Client: Which surface of the target does this minibinder cover?

The target is a metal-sensitive transcriptional regulator: MTSSTKKTQDKTQLPRPNRDLLIKRLNRIVGQVSGITRMVEEEKYSGDILNQVAAARSALDALGLILLEQQTQDCIAQALKSGQGDEAAAQLMQVVKKVRG

The starting binder has 93 residues: SIVDLIFILSEILRALNAARSIFLDYLDGEGDLEEARRAFDDFNERMAAARGKLLQFKNSDDPDERSVFQNQFSFYEDQYRAVHELYDEVLAS

Computed backbone of the complex, before any changes:
Amino acid sequence: MTSSTKKTQDKTQLPRPNRDLLIKRLNRIVGQVSGITRMVEEEKYSGDILNQVAAARSALDALGLILLEQQTQDCIAQALKSGQGDEAAAQLMQVVKKVRG
Amino acid sequence: SIVDLIFILSEILRALNAARSIFLDYLDGEGDLEEARRAFDDFNERMAAARGKLLQFKNSDDPDERSVFQNQFSFYEDQYRAVHELYDEVLAS
């Protein structure tokens, strides 16, 4: 019998119904990065490489917004359960800063 | 309260992710334009409602709420524009 109280912040405490979607998106991003590697090896023009870098960054940003949505729902659930909304919201805003920029 | 701002952020993220998922699927050859058009209308309606709620915090007496508002409003504007640009790609395809 494992206790869930050992973790200070349980980033994985909830089931991830989006697990397969997230892995699918990550595998596409791995392919995009591999393609960038090949472009560098083939000495493609920097503008073309930068376009692919921008696409990969955009794909990572979109993945981050899916994860941020899950985090906001966790934050709300924690606030409703324990009344600790202010602290949970402050943690969430640190995550928002990372995704935004 | 700060919790209210988090509820608004949750609504914004749900609208963004729902629309973006449909638009990206369409650009990958899945779904149809009518579905994408409905998703865009739903997105704009949800974002307009969220914007109205968010603006109520612009001049809050609580400096923490004003600071969170500024970050969330900047995020809202950036993502609102990004989704509109993605929909333009849907229409051009």

Consultant: It covers a mostly helical surface. The binder's first helix lies against the target's hydrophobic Leu65, Ile66, Leu68, Ile76, Ala89 and Leu92 and its charged Glu69 and Arg28. The third helix reaches target Leu65, Met93 and Arg100. All structures and outcomes here come from calculation, with nothing measured experimentally. Each mutant is compared with the baseline, the best design so far.

Client: What does Ile2 to Val do in the binder's first helix?

Consultant: It is predicted to be tolerated, leaving the baseline as it is. Ile2 rests on target Ala89, which the shorter valine only grazes. Binder Ile6 gains target Met93 while binder Leu9 loses target Leu92, so the shifts may offset each other.

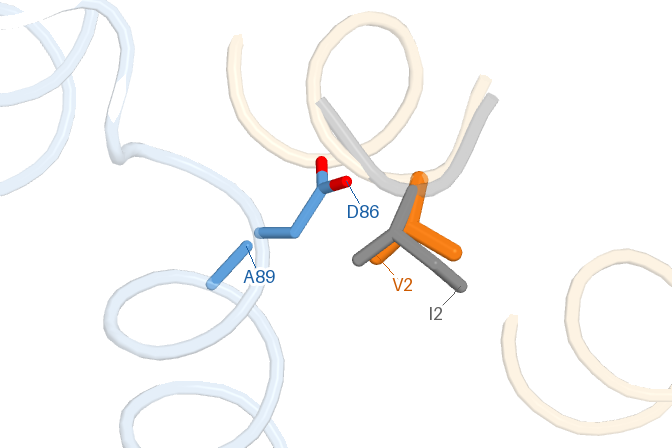
Ile2 to Val, with the old side chain gray, the new one orange, and target Asp86 and Ala89 blue. In every panel, a dashed line is a polar contact in that particular model; only those that persist from model to model count as bonds in the text.

Client: And Leu13 to Gln?

Consultant: Computed binding goes down. Leu13 sits against target Leu68 and Glu69, and a polar amide probably suits that spot less well. The mutant has no reliable pose, so its own contacts are unknown.

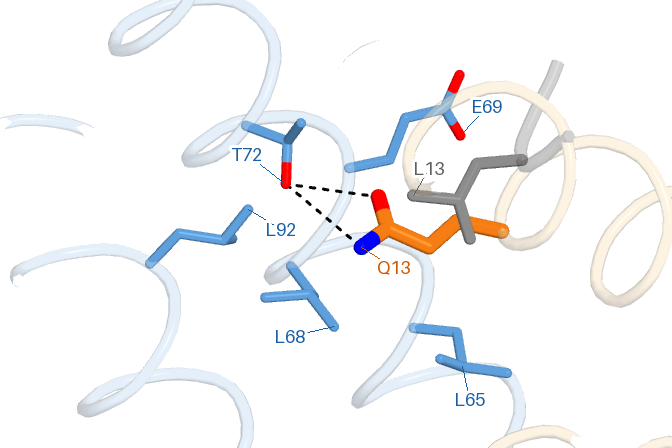
Leu13 to Gln near target Leu68, Glu69 and Thr72.

Client: What about Ser74 to Asp with Phe75 to Tyr, in the third helix?

Consultant: Predicted affinity is about the same, and neither is kept. Ser74 hydrogen-bonds to target Arg100, whereas aspartate finds no lasting partner. Tyr75 retains phenylalanine's contact with target Leu65 and adds Val99 and Arg100, perhaps compensating.

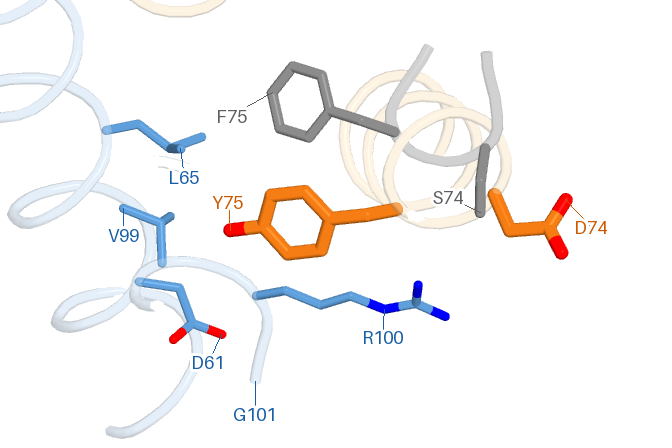
Ser74 to Asp and Phe75 to Tyr near target Leu65, Val99 and Arg100.

Client: How does Leu9 to Ala with Leu13 to Met fare?

Consultant: The pair is strongly disfavored by the calculation, and cannot be placed with confidence. The leucines cover target Leu92, Leu68 and Glu69. Alanine is shorter and methionine more flexible, so either could loosen the fit.

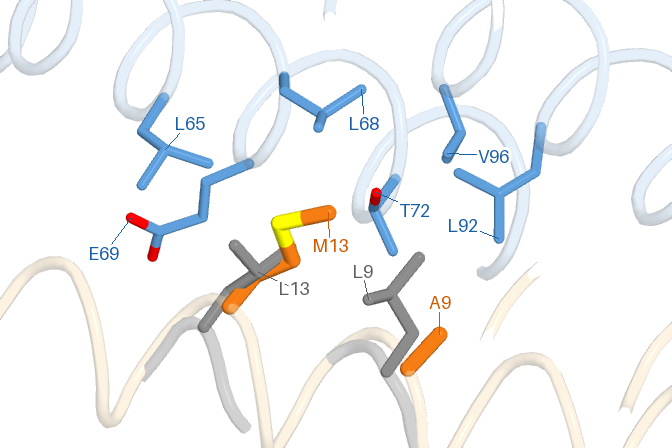
Leu9 to Ala and Leu13 to Met near target Leu68, Glu69 and Leu92.

Client: Asn17 to His?

Consultant: This mutant is expected to be a weaker binder. Asn17 lies against target Leu65 and Ile66, hydrogen-bonding to the Leu65 backbone and to Glu69. Histidine's placement is uncertain, but its larger ring probably cannot reproduce that geometry.

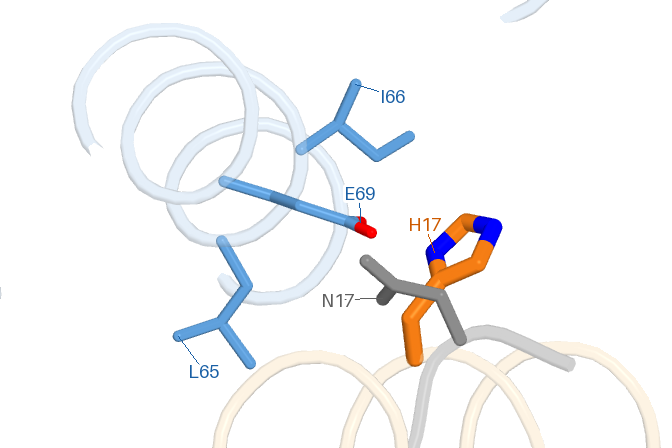
Asn17 to His beside target Leu65, Ile66 and Glu69.

Client: What happens with Leu9 to Ser?

Consultant: Predicted affinity is lower, and no dependable pose emerges. Leu9 meets target Leu92, a hydrophobic pairing that a small polar serine is unlikely to replace.

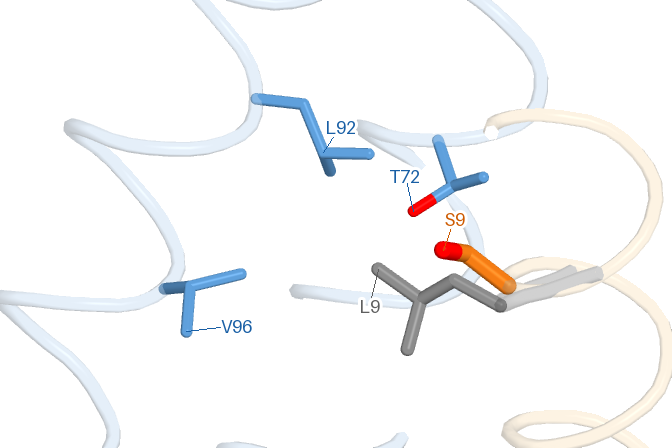
Leu9 to Ser near target Thr72, Leu92 and Val96.

Client: And Leu9 to Tyr with Phe75 to Ser?

Consultant: Computed binding goes down sharply, leaving the arrangement unresolved. Tyrosine may crowd target Leu92, while serine lacks the ring that covers target Leu65. Their shares of the loss cannot be separated.

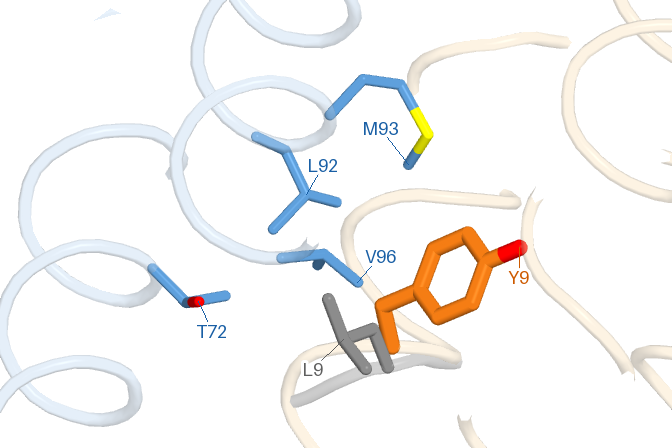
Leu9 to Tyr near target Leu92, Met93 and Val96.

Client: How about Arg14 to Leu with Gln79 to Phe?

Consultant: They are predicted to be very damaging. Arg14 lies against target Glu69, and Gln79 just brushes target Leu65. Removing a positive charge beside glutamate could hurt, as could adding a bulky ring, but there is no trustworthy pose to check.

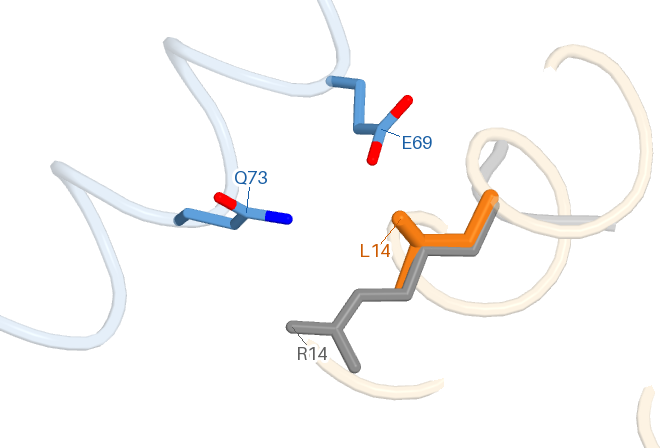
Arg14 to Leu, overlaid on the baseline pose, near target Glu69 and Gln73.

Client: Phe7 to Ile with Leu9 to Gly?

Consultant: The calculation disfavors this mutant and leaves its position uncertain. Phe7 covers target Ile76, and Leu9 covers target Leu92. Both replacements offer less hydrophobic surface, and glycine may also destabilize the helix.

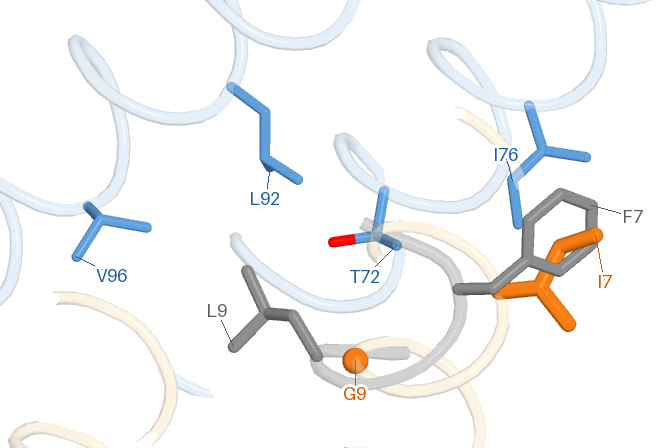
Phe7 to Ile and Leu9 to Gly near target Ile76 and Leu92.

Client: What of Arg14 to Tyr with Asn17 to Gly?

Consultant: Predicted affinity is much lower. Both original residues engage target Glu69. The new contacts cannot be read reliably, but losing both the charge and the hydrogen-bonding amide is a plausible cause.

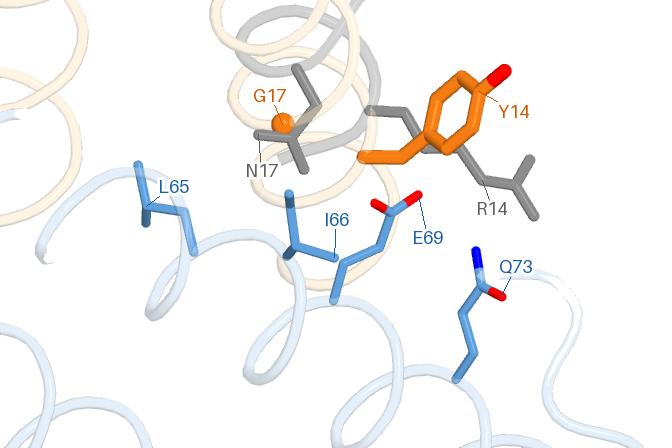
Arg14 to Tyr and Asn17 to Gly near target Leu65, Ile66 and Glu69.

Client: And Val68 to Glu?

Consultant: Computed binding goes up, and this mutant becomes the baseline. Valine and glutamate both lean on target Met93, so local contacts do not explain the gain. Elsewhere, binder Arg14 acquires a hydrogen bond to target Gln73, which may contribute.

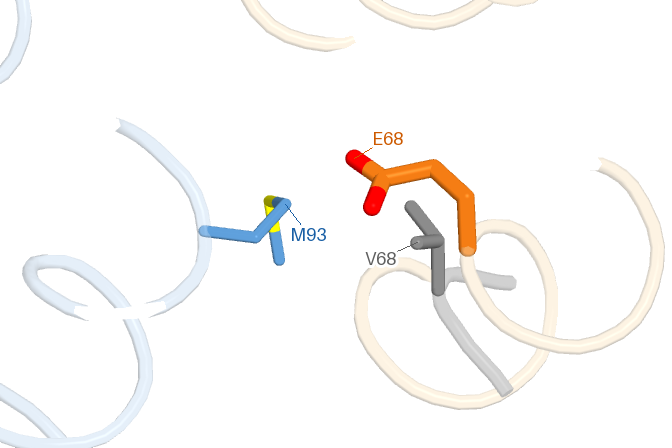
Val68 to Glu beside target Met93.

Client: What does Asp28 to Glu do?

Consultant: Predicted affinity is essentially unchanged, so the binder's Asp28 stays. It forms a salt bridge with target Arg28, which the longer glutamate hardly touches. That bridge apparently counts for little.

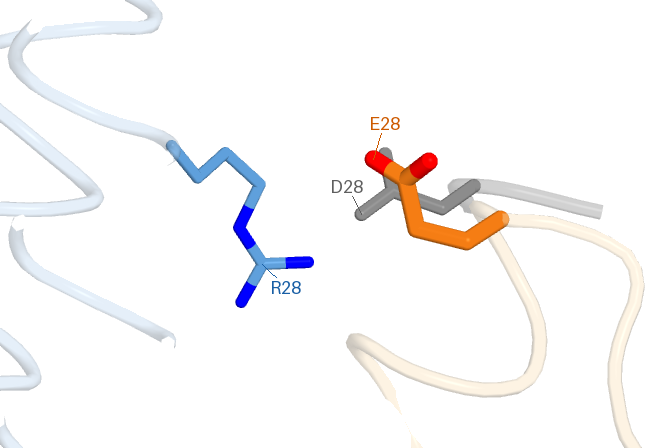
Asp28 to Glu beside target Arg28.

Client: Leu13 to Asn with Phe75 to Arg?

Consultant: A far weaker binder is expected, with no settled pose. In the baseline, Leu13 meets target Leu68 and Glu69, and Phe75 meets target Leu65 and Arg100. Polar replacements probably spoil this packing, and arginine may also repel Arg100.

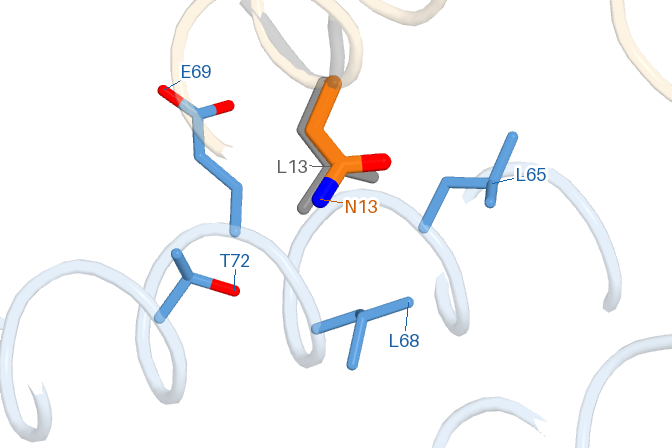
Leu13 to Asn, overlaid on the baseline pose, near target Leu68 and Glu69.

Client: How about Asn71 to Glu with Ala82 to Leu?

Consultant: Computed binding holds roughly level, and the baseline stands. Either residue at 71 only skims target Met93 and Lys97, and neither at 82 makes a steady contact. A salt bridge appears between binder Glu30 and target Lys24, without evident benefit.

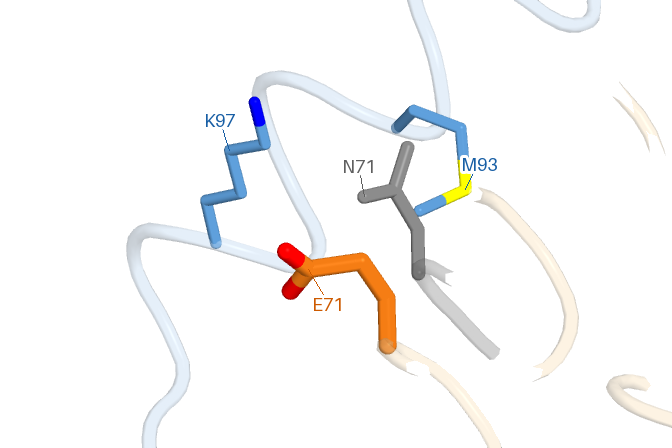
Asn71 to Glu near target Met93 and Lys97.

Client: And Ile6 to Leu with Leu13 to His?

Consultant: This combination is predicted to be severely damaging, and its pose is unclear. Ile6 nestles among target Cys75, Ile76, Ala89 and Leu92. Polar histidine beside target Leu68 is the likelier problem, given Leu13 to Gln, but this mutant does not isolate it.

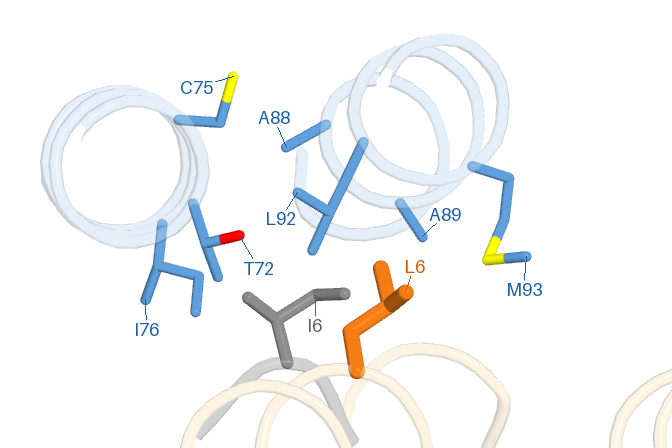
Ile6 to Leu near target Cys75, Ile76, Ala89 and Leu92.

Client: And Ile6 to Leu with Ser10 to Leu?

Consultant: Predicted affinity is much higher, and both mutations join the baseline. Ser10 hydrogen-bonds to target Gln73, whereas Leu10 spreads across target Thr72, Gln73 and Ile76. Leu6 keeps target Ile76 and Ala89 but loses Cys75 and Leu92. Binder Leu9 now reaches target Thr72, and binder Ser21 hydrogen-bonds to target Arg25, while Arg14 gives up its bond to Gln73. The added packing plausibly outweighs the lost hydrogen bonds, though neither mutation can take sole credit.

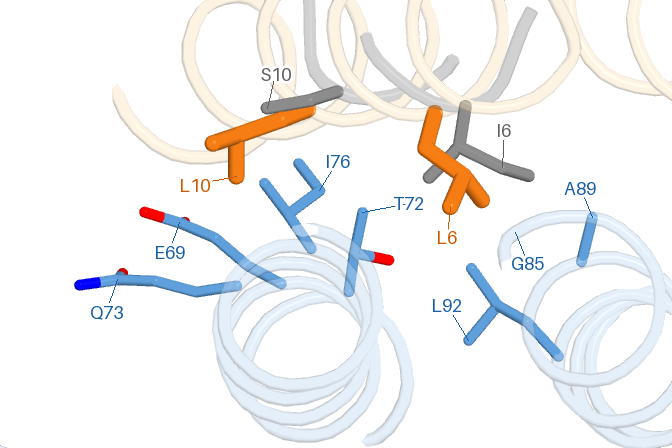
Ile6 to Leu and Ser10 to Leu near target Thr72, Gln73, Ile76 and Ala89.

Client: What about Asn17 to Glu with Glu68 to His?

Consultant: Computed binding goes down, so neither is carried forward. His68 maintains the contact with target Met93. Glu17 loses asparagine's hydrogen bonds and packing, only grazing target Arg25 and Glu69. That loss, with a negative charge near Glu69, is the more plausible cause.

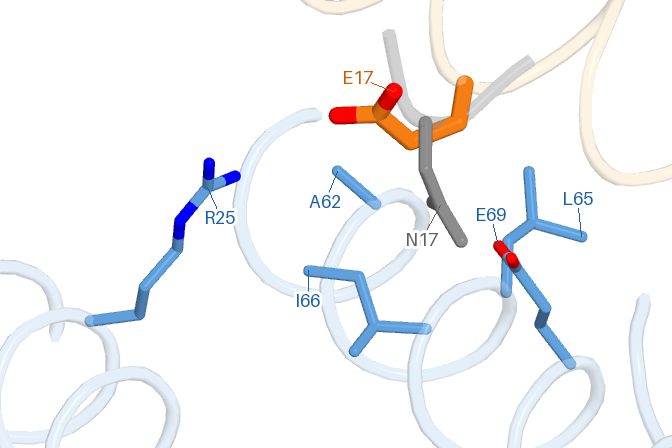
Asn17 to Glu near target Arg25, Leu65, Ile66 and Glu69.

Client: How does Asp64 to Ser with Glu68 to Val fare?

Consultant: The pair is predicted to be advantageous and enters the baseline. Asp64 sits close to the like-charged target Asp86, which neutral serine touches only lightly. Position 68 returns to valine, still against target Met93. Since glutamate is favored there in the single mutant, relief of repulsion at 64 is the likelier explanation, although it is not isolated.

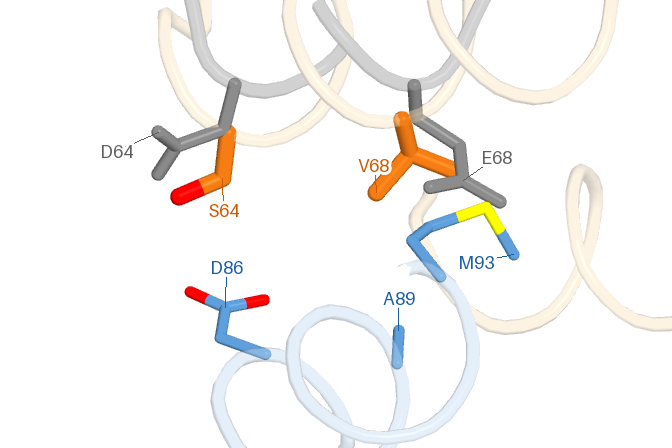
Asp64 to Ser and Glu68 to Val near target Asp86, Ala89 and Met93.

Client: Which design comes out best overall?

Consultant: That baseline, which is expected to bind far more strongly than the start. It carries Ile6 to Leu, Ser10 to Leu and Asp64 to Ser, and its interface is modelled with confidence.

Its sequence is: SIVDLLFILLEILRALNAARSIFLDYLDGEGDLEEARRAFDDFNERMAAARGKLLQFKNSDDPSERSVFQNQFSFYEDQYRAVHELYDEVLAS

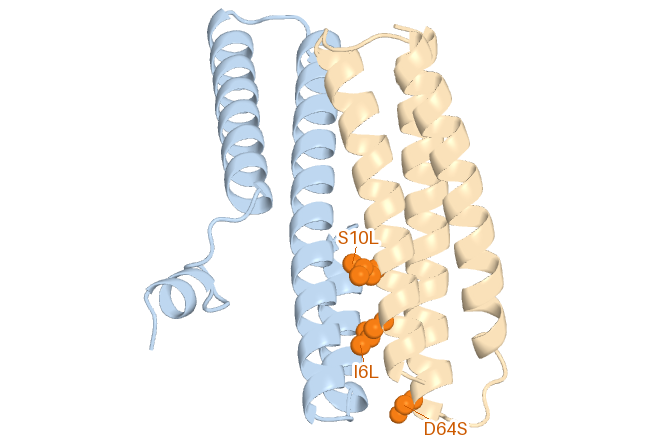
The whole final complex, with the target pale blue, the binder pale orange and side chains that differ from the start as orange spheres.

Client: So what does this target want from a binder?

Consultant: The predictions favor a hydrophobic face on the first helix, with leucines at 6, 9, 10 and 13 and phenylalanine at 7 covering target Leu68, Thr72, Ile76, Ala89 and Leu92. Beside it, they favor Asn17 hydrogen-bonding to the target's Leu65 backbone and Glu69, and the best design also pairs Arg14 with that glutamate. On the third helix, they favor an aromatic ring at 75 against target Leu65 and Val99, and probably a neutral residue at 64 near target Asp86.

Binder positions 2, 28, 71, 74 and 82 tolerate the replacements tried. The calculation argues against shrinking Leu9, making Leu13 polar, disturbing Asn17, and setting acidic side chains beside the target's own.